Scientist: How does a binder grip a site where greasy side chains lie among charged ones and exposed backbone groups? The target is a CheW-like domain-containing protein from Bacillota, and the binder is a 75-residue minibinder.

Target sequence: MQVVVFKIGKEEYGVDIQRVQEIVLDQKRTKLPNFAEYMEGVINLRGIIIPVLNLAIKFNLVAGEDAKSTRLIVLNLEDDKKIAIIADEVTEVLTITEQEIENIDNFTQTTNKHCISGIAKLKDKLVILLEVGSIVDAEELPKIDLELLESKTAK

Starting binder: QNFYGNYSLKEQVDILKENGVIPKELETKEDILEFLEEFEEKGGFKLLEDPDVRDVVRNVYIRLKKEKKKEEENQ

Folding the sequences together gives this model.
Amino acid sequence: MQVVVFKIGKEEYGVDIQRVQEIVLDQKRTKLPNFAEYMEGVINLRGIIIPVLNLAIKFNLVAGEDAKSTRLIVLNLEDDKKIAIIADEVTEVLTITEQEIENIDNFTQTTNKHCISGIAKLKDKLVILLEVGSIVDAEELPKIDLELLESKTAK
Amino acid sequence: QNFYGNYSLKEQVDILKENGVIPKELETKEDILEFLEEFEEKGGFKLLEDPDVRDVVRNVYIRLKKEKKKEEENQ
């Protein structure tokens, strides 16, 4: 499998390249009231409103401080839904074999077990593999008027 | 800002050719994808100094990989 590798703080994470739409520069969010803290708000990407998730907050991690390297990774969820996650840096695209992956069943006692699909053990590092479909439940996302979005994207 | 994000795949490939990232003689998506796979296996994308060019090459690679898988599923 191929993964887009990125950093949150000092740790490296990977998401399946097939679930990635694109990598864009960090953008100011439009905040939404009454959502979880990790819901940074929304961005408008070419007329499509996309929720931005702060995985450092969701995973209770310390984020990096290099704003020049910060990117948003736009991910495709089920049912044509999209999210963006905040990456402190996008580092590389890797091909990972099954022999390099430790299944999460060896770590079933972790607090974030549902969104971690495995850990890739590479020569010099570990990459924490995320299951994109499990990062957030659909009910946690802002409900957006699809007719209004389709009208804006048609322009 | 990623000022190349609004460009078509062809326009993004042309940007990569003009910046010397990919050879100008590569014309097919398959040849470009094969070149980019070898280039990134050697850690090449992160060695590009211009962050805008790095974003373009990664996005072209992502798009070509997804298109190839879609074609394989339709066969």

Colleague: Every structure and binding outcome here is computed, with none measured. The starting binder mainly uses its third helix, which lies against the target's Ile17, Val20, Ile23, Val90 and Val93 and hydrogen-bonds to nearby backbone. Each step makes a substitution in the parent sequence, meaning the best design so far, and is compared with it.

Scientist: The binder's Gln1, in a loop, grazes the target's Leu25. What does Q1P do?

Colleague: It ranks worse and is dropped. Proline makes no lasting target contact, though losing so faint a touch hardly explains the result.

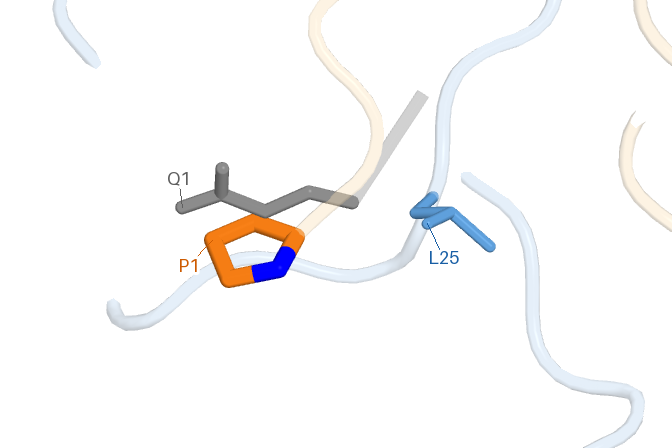
Q1P beside the target's Leu25, with the old side chain gray, the new one orange and target residues blue. In every panel, a dashed line is a polar contact in that particular model; a bond that most other predictions lack is treated as absent in the text.

Scientist: What about K46L? That loop lysine lightly touches the target's Thr91.

Colleague: It ranks far worse, so lysine stays. The variant has no reliably predicted placement on the target, which leaves its contacts and the cause uncertain.

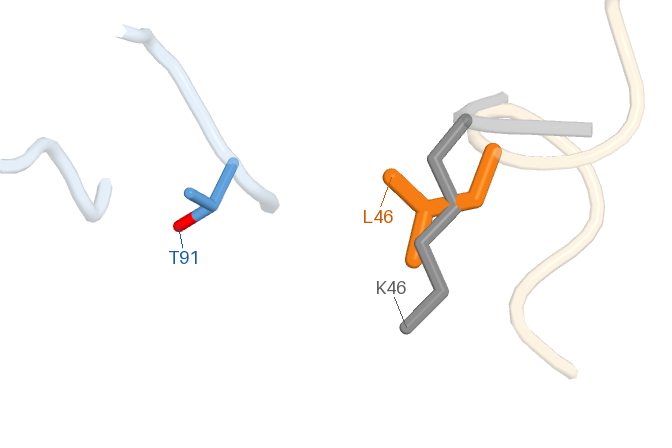
K46L laid onto the parent's pose, with the target's Thr91.

Scientist: In helix 3, the binder's Arg58 rests against the target's Ile23 and Val90 and hydrogen-bonds to the backbone of Val90 and Thr91. How does R58M fare?

Colleague: The modelled interaction gets much stronger, and this becomes the parent sequence. Methionine lies against the target's Ile23, Val90, Thr91 and Glu92. A flexible, uncharged chain probably suits this largely nonpolar patch better than a partly buried charge.

Other contacts shift too. The binder's Tyr4 meets the target's Leu25, and binder Glu40 trades its hydrogen bond to the target's Val93 backbone for bonds to Gln2 and the Thr95 backbone. The binder's Ile62 and Lys69 leave the target's Ile23 and Gln18, respectively.

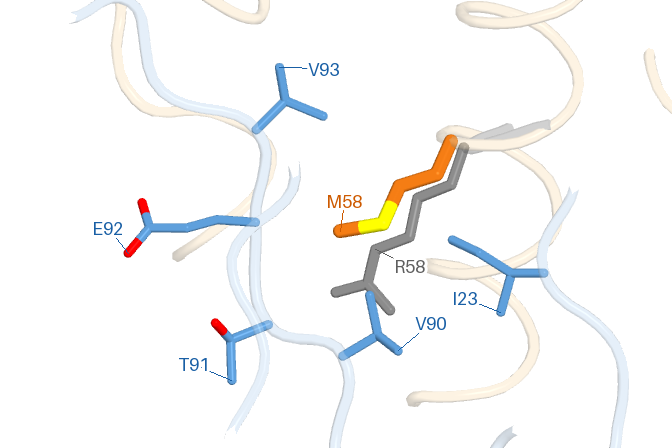
R58M among the target's Ile23, Val90, Thr91, Glu92 and Val93.

Scientist: The binder's Asp52, in the same helix, forms a salt bridge with the target's Arg71. What happens with D52V?

Colleague: The ranking hardly moves, and the parent sequence stands. Valine has no stable target contact, and the binder's Gly5 loses its backbone hydrogen bond to the target's Arg46. Neither interaction seems essential here.

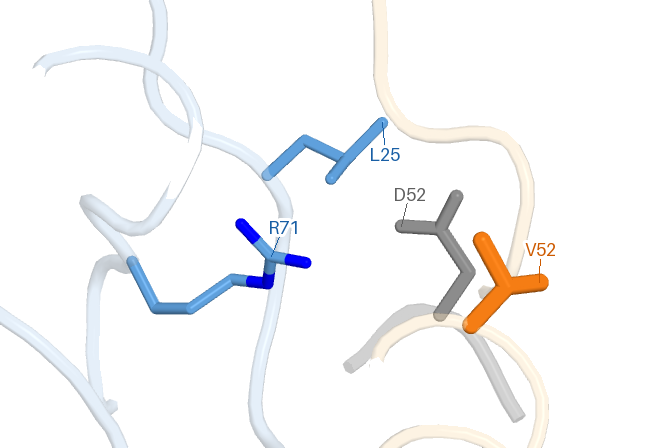
D52V with the target's Leu25 and Arg71.

Scientist: Farther along that helix, Tyr61 hydrogen-bonds to the target's Gln2 and leans on Ile17 and Val93. And Y61K?

Colleague: That is computed to be strongly unfavorable, so tyrosine remains. Lysine keeps only the contact with the target's Val93. The binder's Glu37 picks up a hydrogen bond to target Gln2, while binder Asn59 leaves target Glu22. A thin, charged chain is probably a poor replacement for a ring spanning nonpolar residues.

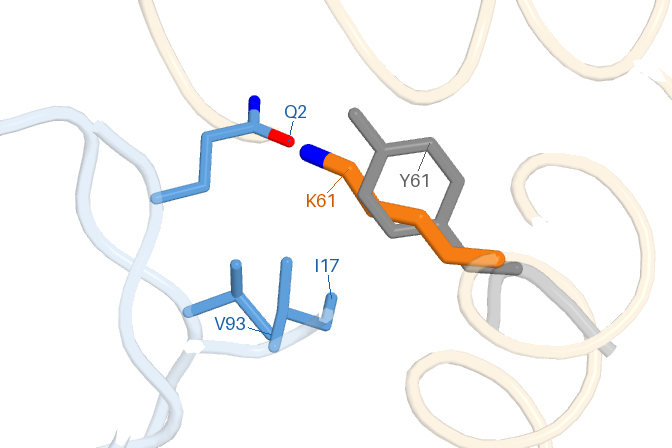
Y61K with the target's Gln2, Ile17 and Val93.

Scientist: The binder's Lys65, a turn later, also hydrogen-bonds to the target's Gln2, and touches both it and Ile17. What comes of K65V?

Colleague: It ranks better and joins R58M in the parent sequence. Valine touches only the target's Ile17, but the binder's Ile62 now reaches target Val4 and Ile23, and binder Lys69 returns to target Gln18. A compact nonpolar residue may let the helix settle more snugly.

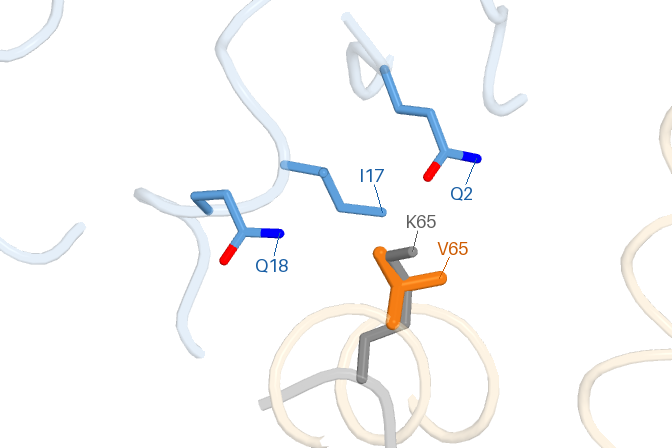
K65V with the target's Gln2, Ile17 and Gln18.

Scientist: In this parent, Glu40 of binder helix 2 touches the target's Val93 and again bonds to its backbone, while sitting near the like-charged Glu92. How does E40A compare?

Colleague: The modelled interaction gets weaker, and glutamate is kept. Alanine only brushes the target's Val93. The hydrogen bond and packing are apparently worth more than relief from charge repulsion.

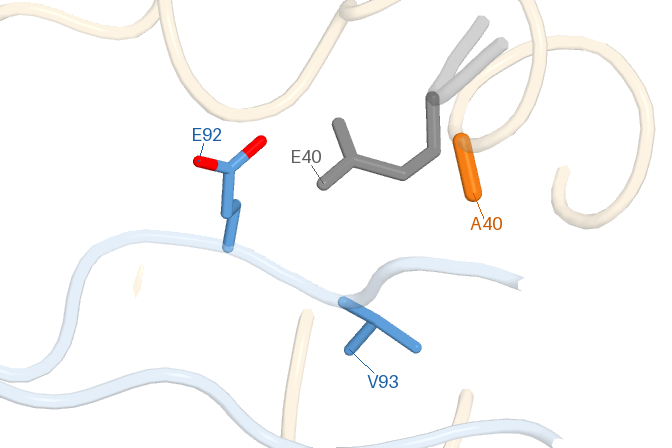
E40A beside the target's Glu92 and Val93.

Scientist: The binder's Gly44 is in a loop, without a persistent target contact. Does G44K matter?

Colleague: It ranks about level and is not adopted. Lysine finds no regular partner either, which probably explains why.

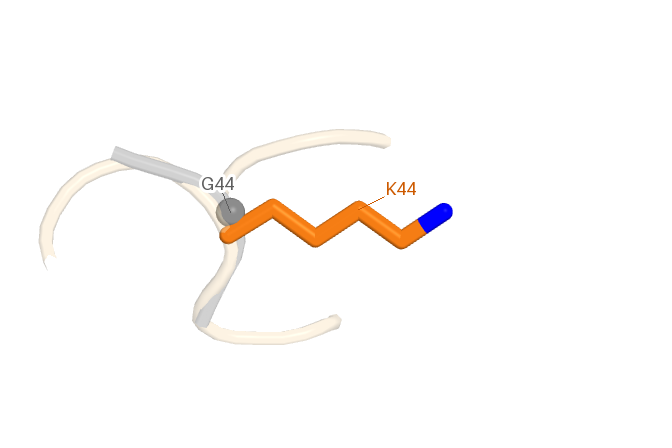
G44K, with no target residue near enough to draw.

Scientist: The binder's loop residue Phe3 lies on the target's Val24 and Leu25. What follows from F3N?

Colleague: The modelled interaction is essentially unchanged, and phenylalanine stays. Asparagine holds no steady contact, suggesting that the ring's packing contributes little.

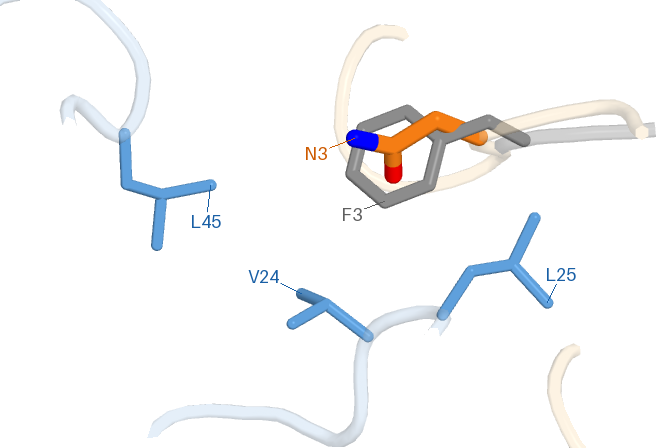
F3N with the target's Val24, Leu25 and Leu45.

Scientist: Back at the binder's Tyr61, with its bond to the target's Gln2 and its packing against Ile17 and Val93, what about Y61F?

Colleague: It ranks worse and is set aside. Phenylalanine still meets the target's Val93 but loses both Gln2 and Ile17. Tyrosine's hydroxyl may position the ring as well as supply a hydrogen bond. The larger setback with lysine, though in an earlier parent, suggests that the ring also helps.

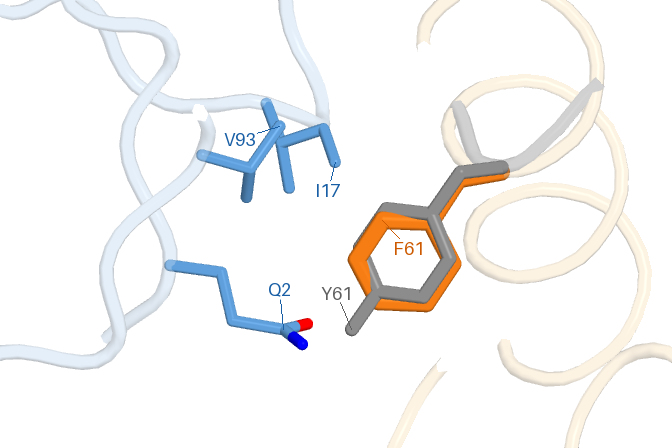
Y61F with the target's Gln2, Ile17 and Val93.

Scientist: E30K reverses a charge in binder helix 2, where the glutamate has no regular target partner. What is the effect?

Colleague: It is computed to be roughly neutral, so the parent sequence is retained. Lysine also fails to engage the target, and the position presumably lies outside the interface.

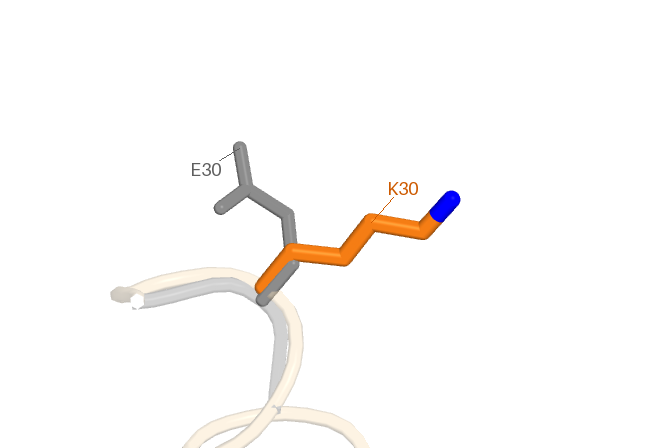
E30K, with no target residue close enough to show.

Scientist: Suppose the binder's Phe3, against the target's Val24 and Leu25, takes another nonpolar side chain, as in F3L?

Colleague: The two designs rank much alike, and the substitution is left out. Leucine just skims the target's Leu25, again implying that close packing here is dispensable.

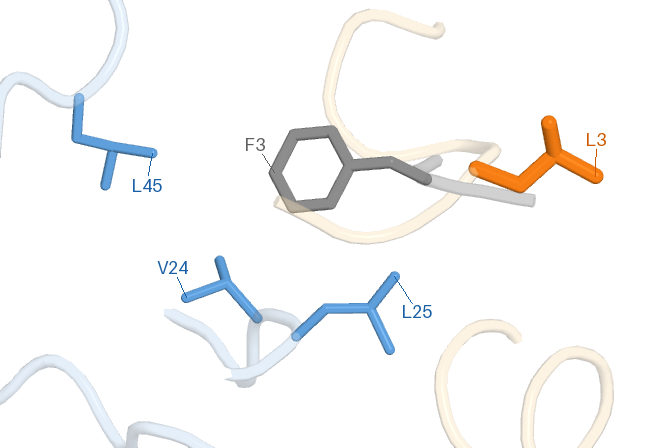
F3L with the target's Val24, Leu25 and Leu45.

Scientist: E40Y replaces the binder glutamate that sits near the target's Glu92, touches Val93 and bonds to its backbone. How does that step go?

Colleague: The modelled interaction gets much weaker, so Glu40 remains. Tyrosine rests on the target's Val93 without the hydrogen bond. The binder's Phe45 shifts from target Val93 to Thr91, and binder Met58 gains contact with Val93. Binder Asp52 loses its salt bridge to target Arg71, and binder Arg54 its packing against target Thr91. Alanine also lacks the hydrogen bond, so the extra penalty may come from a bulky ring disturbing its neighbors.

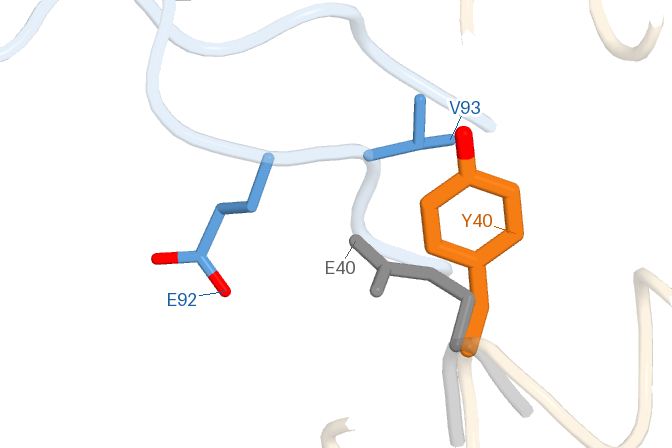
E40Y beside the target's Glu92 and Val93.

Scientist: And F3Y, which adds a hydroxyl to the binder ring lying on the target's Val24 and Leu25?

Colleague: There is no appreciable change in rank, and it is not carried forward. Tyrosine has no lasting target contact, and the binder's Ile62 leaves target Ile23. With asparagine, leucine and tyrosine all tolerated, this position looks permissive.

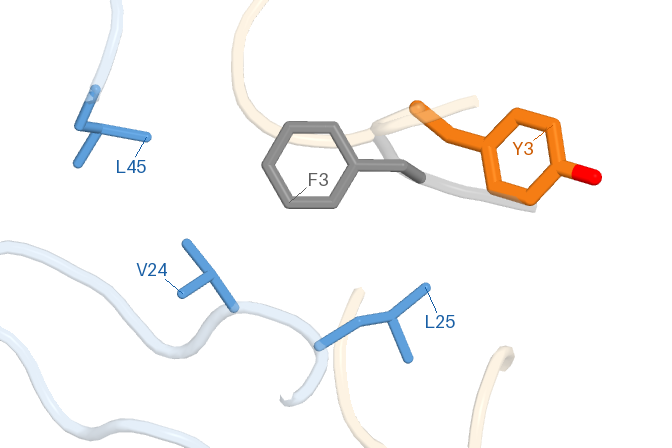
F3Y with the target's Val24, Leu25 and Leu45.

Scientist: Asp55 in binder helix 3 both presses against the target's Arg71 and forms a salt bridge with it. What does D55L give?

Colleague: The modelled interaction holds about steady, and aspartate is kept. Leucine turns to the target's Ile23 and Leu25, while the binder's Asn59 loses contact with target Glu22. New nonpolar packing may offset what is lost.

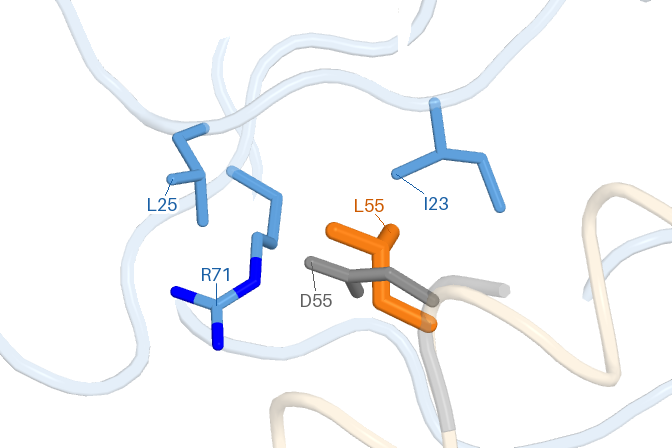
D55L with the target's Ile23, Leu25 and Arg71.

Scientist: The binder's loop residue Asn2 has a glancing contact with the target's Leu25. How about N2T?

Colleague: It ranks alongside the parent sequence, which stays. Threonine makes no consistent contact, so the original touch probably matters little.

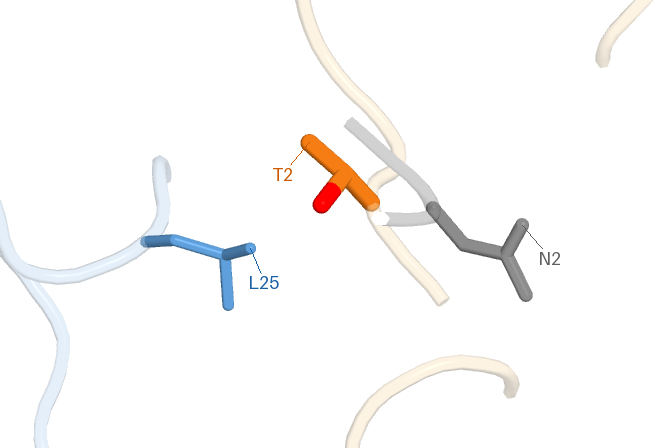
N2T beside the target's Leu25.

Scientist: Phe45, in the binder loop between helices 2 and 3, sits against the target's Val93. What happens with F45Y?

Colleague: The substitution is computed to be unfavorable and is dropped. Tyrosine touches the target's Glu92 as well as Val93, so lost contact is not the explanation. Its hydroxyl may be costly to shield from water there.

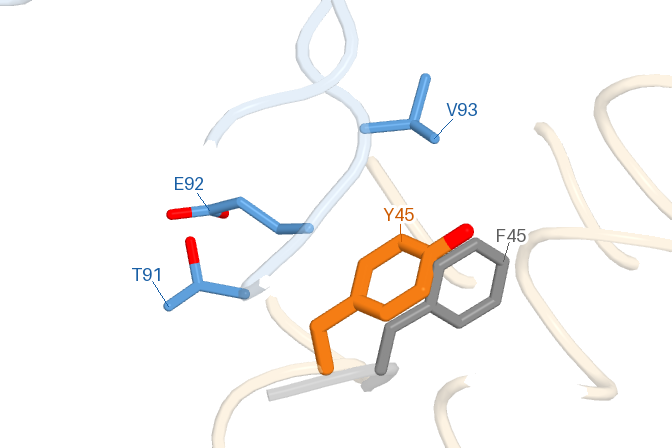
F45Y with the target's Thr91, Glu92 and Val93.

Scientist: And if that same ring on the target's Val93 gives way to a branched chain, with F45L?

Colleague: The design ranks far worse, and phenylalanine is retained. Leucine only grazes the target's Thr91, Glu92 and Val93. The binder's Glu40 and Met58 gain contacts with target Glu92 and Val93, respectively. However, binder Arg54 loses its bond to the target's Val90 backbone and its packing against Thr91, and binder Asp52 loses its bridge to target Arg71. The ring probably braces this whole part of the interface.

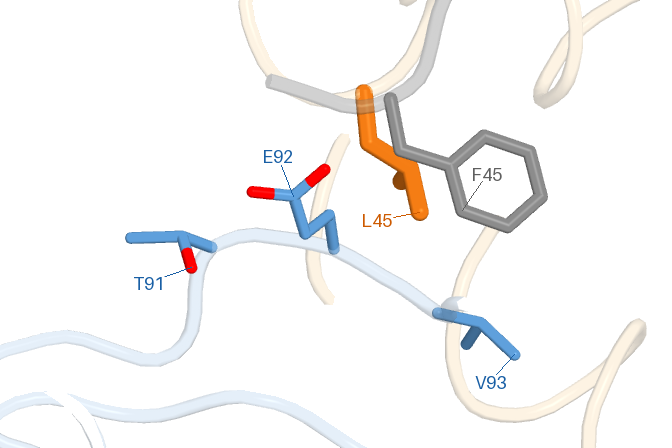
F45L with the target's Thr91, Glu92 and Val93.

Scientist: The binder's Asn6, in a loop, just reaches the target's Arg46. What does N6Q do?

Colleague: It is computed to make little difference and is not taken up. Glutamine forms no stable contact, suggesting that this position is peripheral.

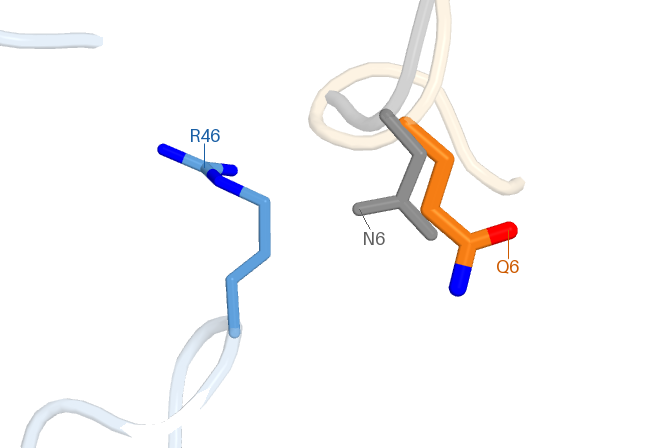
N6Q beside the target's Arg46.

Scientist: Which design comes out best overall?

Colleague: The one carrying R58M and K65V. It ranks far better than the start, and its interface is predicted with confidence.

Final binder: QNFYGNYSLKEQVDILKENGVIPKELETKEDILEFLEEFEEKGGFKLLEDPDVRDVVMNVYIRLVKEKKKEEENQ

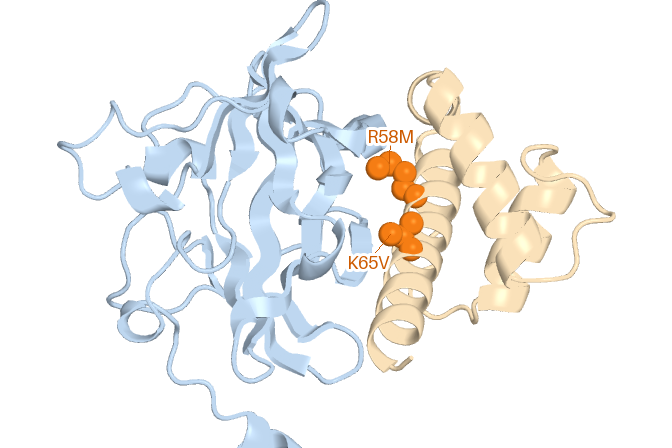
The whole final complex, with the target pale blue, the binder pale orange and the substituted Met58 and Val65 side chains as orange spheres.

Scientist: So what does this target want from a binder?

Colleague: The predictions favor a helix with a nonpolar face. That means a flexible Met58 against the target's Ile23 and Val90 through Glu92, Ile62 against the target's Val4, Ile17, Val20 and Ile23, and a compact Val65 against the target's Ile17. Around the target's Val93, they favor a plain aromatic ring at binder Phe45, a ring with a hydroxyl for target Gln2 at binder Tyr61, and a side chain that accepts a backbone hydrogen bond at binder Glu40.

Polar contacts line this core. The binder's Arg54, Asn59 and Lys66 bond to the target's backbone at Val90, Ile23 and Val20, respectively, although no substitution tests them. The binder's Lys46 pairs backbone to backbone with target Thr91.

In the binder, the predictions argue against alanine or tyrosine at 40, leucine or tyrosine at 45, and lysine or phenylalanine at 61. They also disfavor leucine at 46 and proline at 1, for less clear reasons. Positions 2, 3, 6, 30 and 44 tolerate the substitutions tried, and either salt bridge to the target's Arg71 can be replaced singly at little computed cost. What they favor most is nonpolar packing along the helix, with the rings and hydrogen bonds around the target's Val93 left intact.